# Editing a nanobody against a DNA polymerase beta domain-containing protein

The target was a DNA polymerase beta domain-containing protein from Cyanophyceae.

Target sequence: MDLSSDILITRLREHAPIWSERFGVRSLRMFGSWARGTATPGSDVDLLVEFEGPATARRFYGLQLFLEDLLQQPIDLVTERALREELRSSVEADAITL

Starting nanobody (both chains numbered sequentially): QVQLVESGGGLVQAGGSLRLSCAASGRSISRFNMGWFRQAPGKERESVAAIDGITGSTHYADSVKGRFTISRDNSKNTVYLQMNSLKPEDTAVYYCAAISPLSELSLFDPRYWGQGTQVTVSS

All structures and binding outcomes here were computed rather than measured.

## Trial 1: L102S/S103G/L107W

L102S/S103G/L107W, all in the binder's CDR3, was predicted to be damaging relative to the starting design. L102 had packed against target F31, D46, D76 and L87, and both L102 and S103 had used their backbones to hydrogen-bond with target R84. L107 had only grazed target R81 and A82. The variant could not be placed confidently. Losing the buried leucine was a plausible cause, but the edits could not be separated.

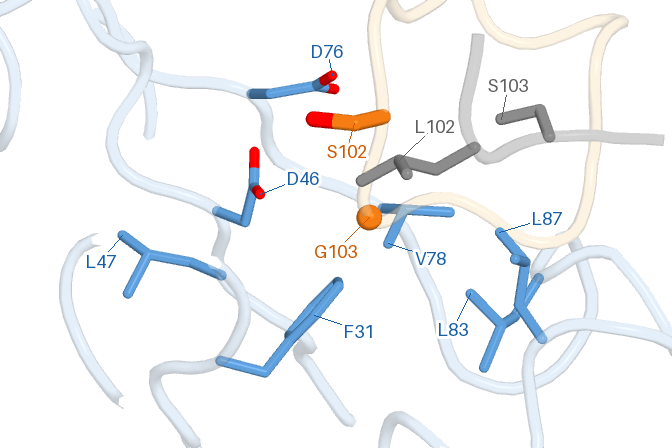
L102S/S103G laid onto the earlier pose near target F31, D46, D76 and L87, with old side chains gray, new ones orange and target residues blue. Dashes in these pictures mark polar contacts in a single prediction; only those that persist from model to model count as bonds in the text.

## Trial 2: S100Y

S100Y was expected to reduce affinity. This CDR3 serine had hydrogen-bonded to target D76, and with tyrosine no reliable pose emerged. Tyrosine also carries a hydroxyl, but on a bulky ring that probably could not fit where serine did.

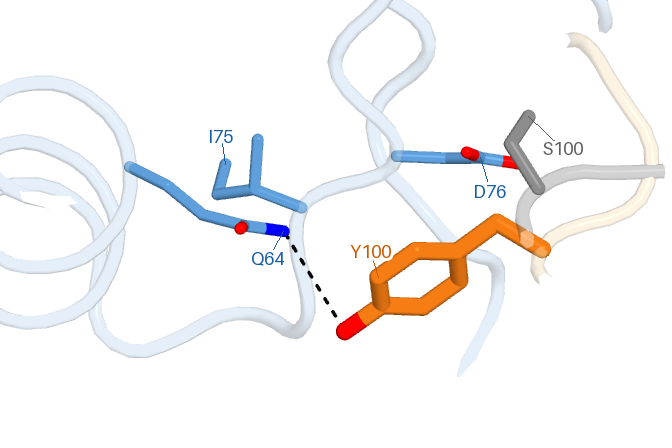
S100Y beside target Q64, I75 and D76.

## Trial 3: S103L

Prediction marked S103L as damaging. The serine's backbone hydrogen bond to target R84 gave way to an uncertain binding mode. Leucine could in principle make the same bond, so its larger side chain may have crowded the loop.

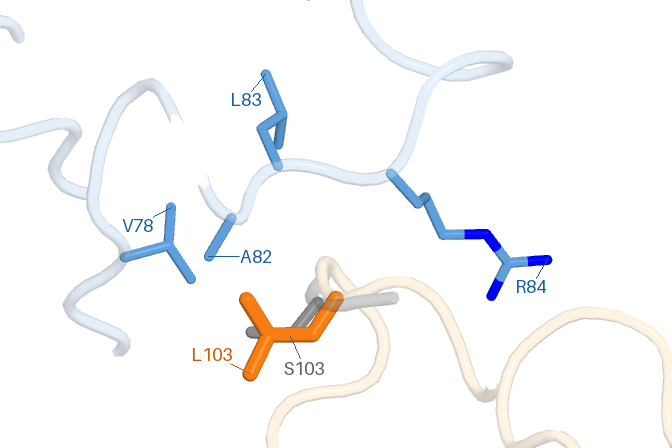
S103L near target V78, A82, L83 and R84.

## Trial 4: S103I

S103I was also expected to reduce affinity. The complex again became uncertain, leaving the bond to target R84 unconfirmed. Isoleucine branches closer to the backbone than leucine but is equally large, which suggested limited room here.

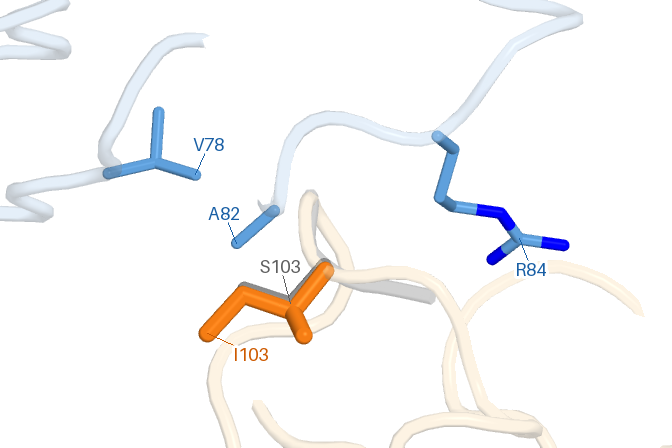
S103I near target V78, A82 and R84.

## Trial 5: N33P

In CDR1, N33P was predicted to be damaging. The asparagine had only brushed target R84, too little to explain why the variant lacked a dependable pose. Proline removes a backbone NH and may have distorted the nanobody itself. The starting design remained the running best.

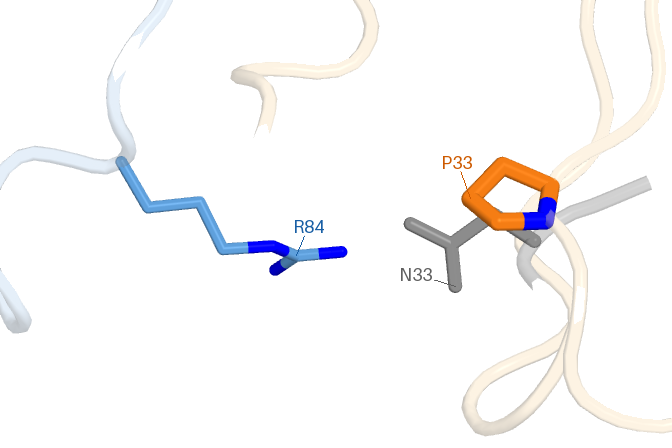
N33P beside target R84.

## Trial 6: P101L

P101L was expected to enhance affinity and became the running best. Proline and leucine both made a backbone hydrogen bond to target R84, so the contacts did not explain the gain. Removing proline's constraint may have let CDR3 settle more comfortably.

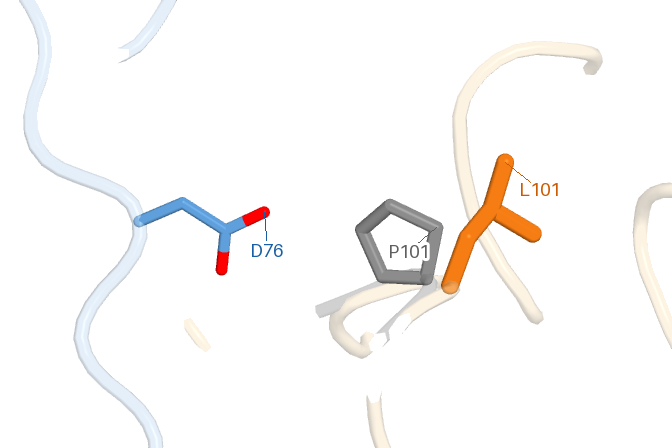
P101L near target D76.

## Trial 7: E104P

E104P was predicted to be severely damaging. In CDR3, E104 had formed a backbone-to-backbone hydrogen bond with target A82, packed against R84 and hydrogen-bonded to the backbone of E85, although it lay near the like-charged target E86. Proline removed that repulsion but has neither a backbone NH nor a carboxylate, and no trustworthy pose remained. In this loop, the lost bonds apparently mattered more.

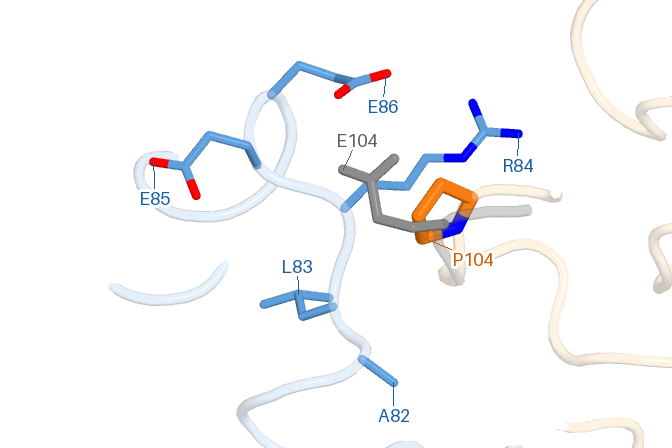
E104P alongside target A82, R84, E85 and E86.

## Trial 8: R111T

A reduction in affinity was expected from R111T. The CDR3 arginine had formed salt bridges with target D44 and D76, packed against D76 and hydrogen-bonded to the backbone of I75. Short, neutral threonine instead rested against target Q64, while binder D109 gained packing with target T79. These additions seemed a poor trade for the charge pairing.

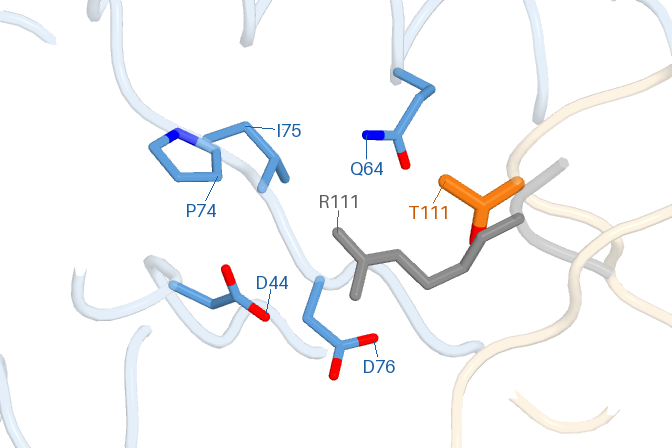
R111T among target D44, Q64, I75 and D76.

## Trial 9: L102V

L102V was predicted to be damaging. In the running best, L102 packed against target F31, D46, V78 and L87. Valine kept V78, L87 and the backbone bond to R84, and added L83, but no longer reached F31 or D46. Elsewhere, binder E104 gained packing with target A82, and binder R111 lost its salt bridge to target D76. The pocket appeared to need leucine's length.

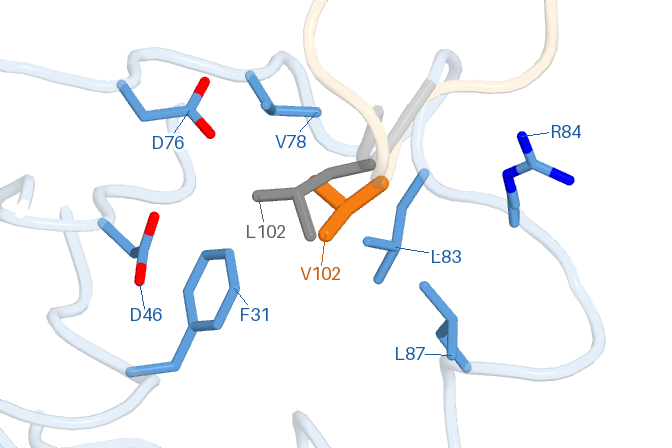
L102V among target F31, D46, V78, L83 and L87.

## Trial 10: N33D/E104D/P110I

N33D/E104D/P110I was expected to reduce affinity sharply, and its placement on the target was unresolved. The edits charged a residue at the edge of target R84, shortened the side chain that reached target E85, and replaced the CDR3 proline whose backbone hydrogen-bonded to target Y61. No single edit could be blamed.

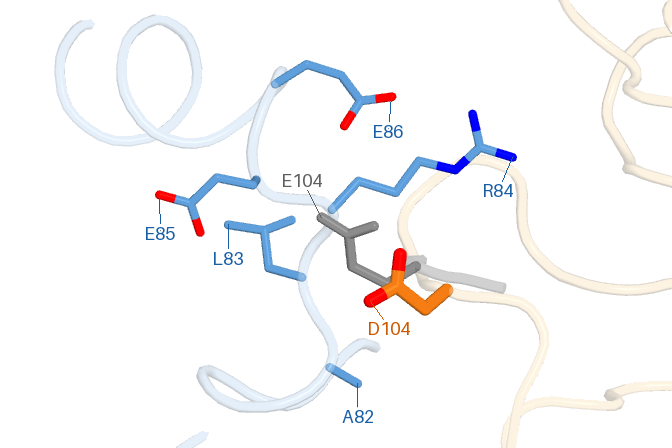
E104D near target A82, R84, E85 and E86.

## Trial 11: S103T

S103T was predicted to be tolerated, about level with the running best, and was not carried forward. Serine had made only glancing contact with target V78, A82 and R84. Threonine packed against V78 and A82 and made a backbone hydrogen bond to R84. An extra methyl group seemed to fit, though without a net gain.

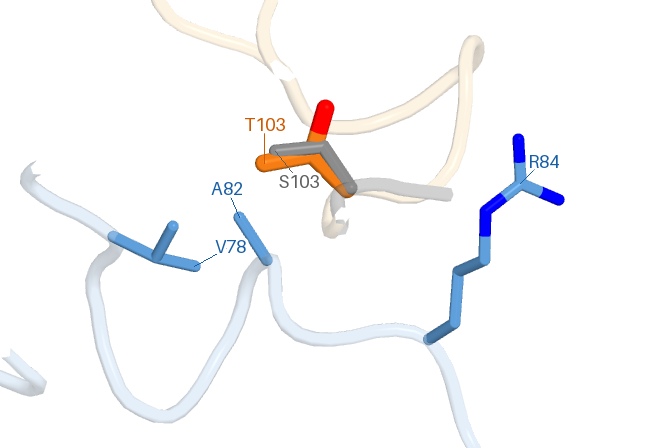
S103T beside target V78, A82 and R84.

## Trial 12: D109L

D109L was predicted to be strongly advantageous and joined P101L in the running best. Both side chains at this CDR3 position packed against target F60, so the difference was probably chemical. Aspartate is costly to strip of water against an aromatic ring, whereas leucine offers a matching nonpolar surface.

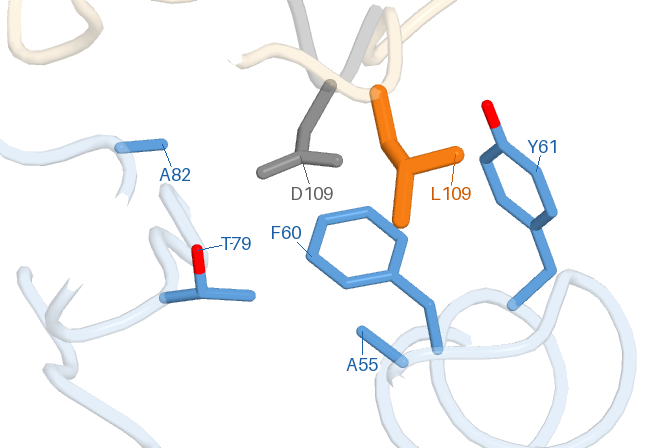
D109L near target F60, Y61 and T79.

## Trial 13: E104P

Retried with L109 in place, E104P was still expected to reduce affinity, though less severely. Proline kept the packing against target R84 but lost the hydrogen bonds to A82 and E85. Binder N33 also lost a hydrogen bond it had by then formed with target R84. Relief from the nearby target E86 apparently did not compensate.

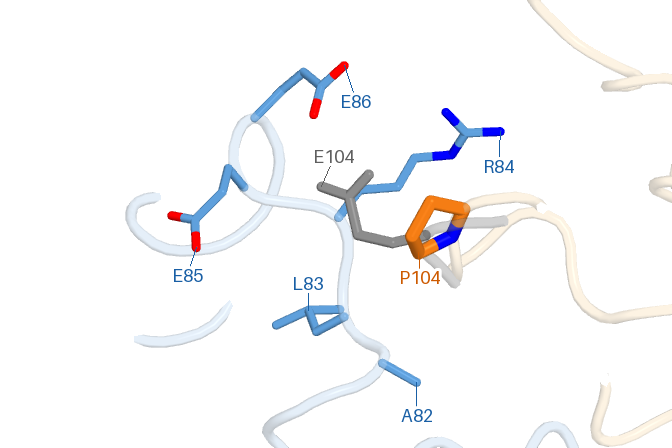
E104P near target A82, R84, E85 and E86.

## Trial 14: R111T

On the new running best, R111T was again predicted to be damaging. A backbone hydrogen bond to target Q64 was all that replaced arginine's contacts with D44, I75 and D76. The repeat supported the inference that this acidic patch favored a long, positive side chain.

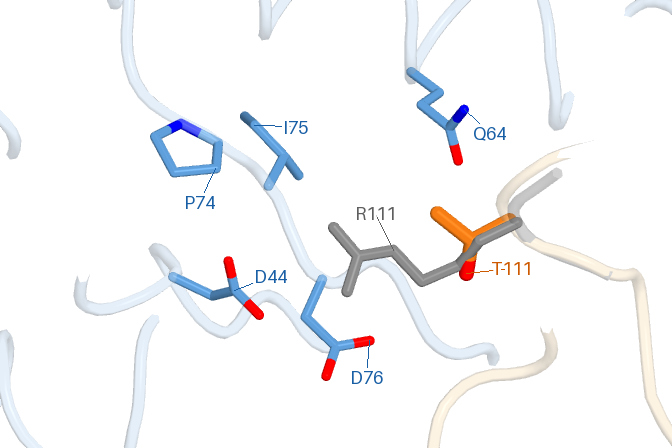
R111T with target D44, Q64, I75 and D76.

## Trial 15: P110M

A large drop in affinity was expected from P110M. Proline's backbone had hydrogen-bonded to target Y61, and the methionine variant found no convincing pose. The ring may have held the backbone in the shape that bond required.

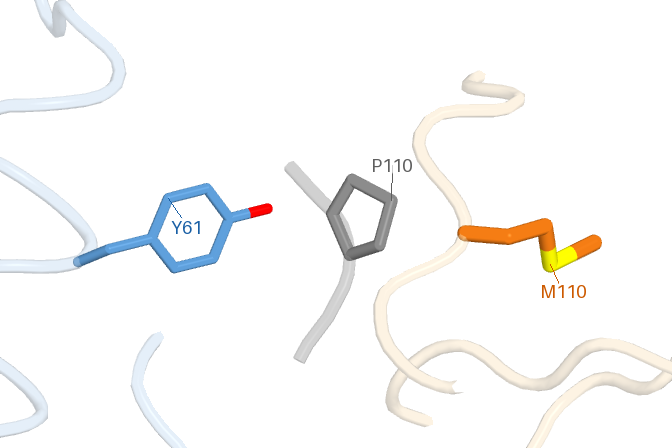
P110M beside target Y61.

## Trial 16: D52E/L109P/P110Y

D52E/L109P/P110Y was predicted to be highly damaging and left the pose in doubt. It lengthened the CDR2 aspartate that formed a salt bridge with target R84, removed the leucine on target F60, and replaced the proline bonded to target Y61. The result fitted earlier preferences for L109 and P110 without isolating any edit.

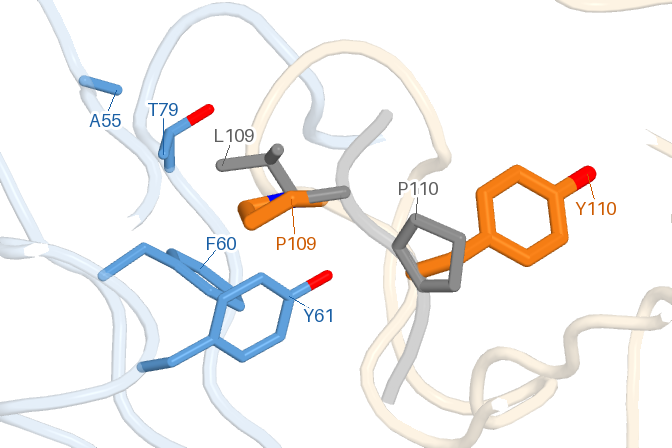
L109P/P110Y laid onto the earlier pose near target F60, Y61 and T79.

## Trial 17: S103V/E104P/L107Y

S103V/E104P/L107Y was expected to enhance affinity and became the running best. V103 packed against target V78 and A82, which serine had only skimmed. P104 gave up glutamate's hydrogen bonds and its proximity to target E86, keeping faint contact with A82 and R84. L107 had packed against target R81 and A82, while Y107 kept A82 and hydrogen-bonded to T79.

Elsewhere, binder L109 gained packing with target Y61, and binder R111 a backbone hydrogen bond to target Q64. Binder N33 and D52 lost their interactions with target R84, and L102 its packing with target D46. Since E104P alone had been unfavorable, the other edits probably offset or accommodated it, but neither could be credited individually.

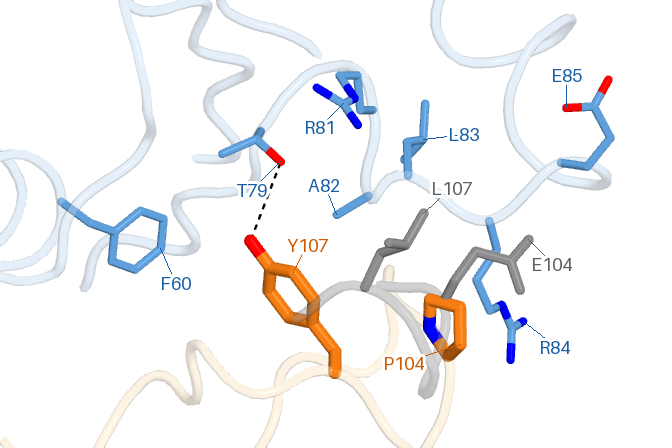
E104P/L107Y near target T79, R81, A82 and R84.

## What the predictions favored

The best design overall carried P101L/S103V/E104P/L107Y/D109L. It had a confidently modelled interface and was expected to bind far better than the starting design.

Final sequence: QVQLVESGGGLVQAGGSLRLSCAASGRSISRFNMGWFRQAPGKERESVAAIDGITGSTHYADSVKGRFTISRDNSKNTVYLQMNSLKPEDTAVYYCAAISLLVPLSYFLPRYWGQGTQVTVSS

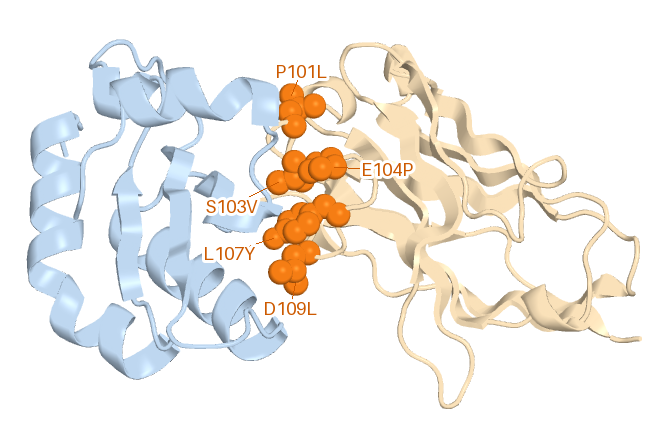
The final complex, with the target pale blue, the binder pale orange and side chains that differ from the start as orange spheres.

CDR3 carried most of the interface, supported by a salt bridge from binder R27 to target D44 and a hydrogen bond from framework W113 to target Y61. The predictions favored leucine at binder position 109 against target F60 and Y61, and leucine at 102 among target F31, D76, V78 and L87, with its backbone bonded to R84. The target's acidic D44 and D76 suited arginine at 111, alongside a small hydrogen-bonding serine at 100.

The modelled loop also preferred leucine to proline at 101, proline at 110, and a compact side chain at 103 facing target V78 and A82. Valine there and tyrosine at 107, reaching target T79, were supported only in combination.

The predictions argued against shortening L102, placing an acid against target F60, removing the charge of R111, adding much bulk at 100 or 103, replacing P110, and introducing proline at 33 or, on its own, at 104.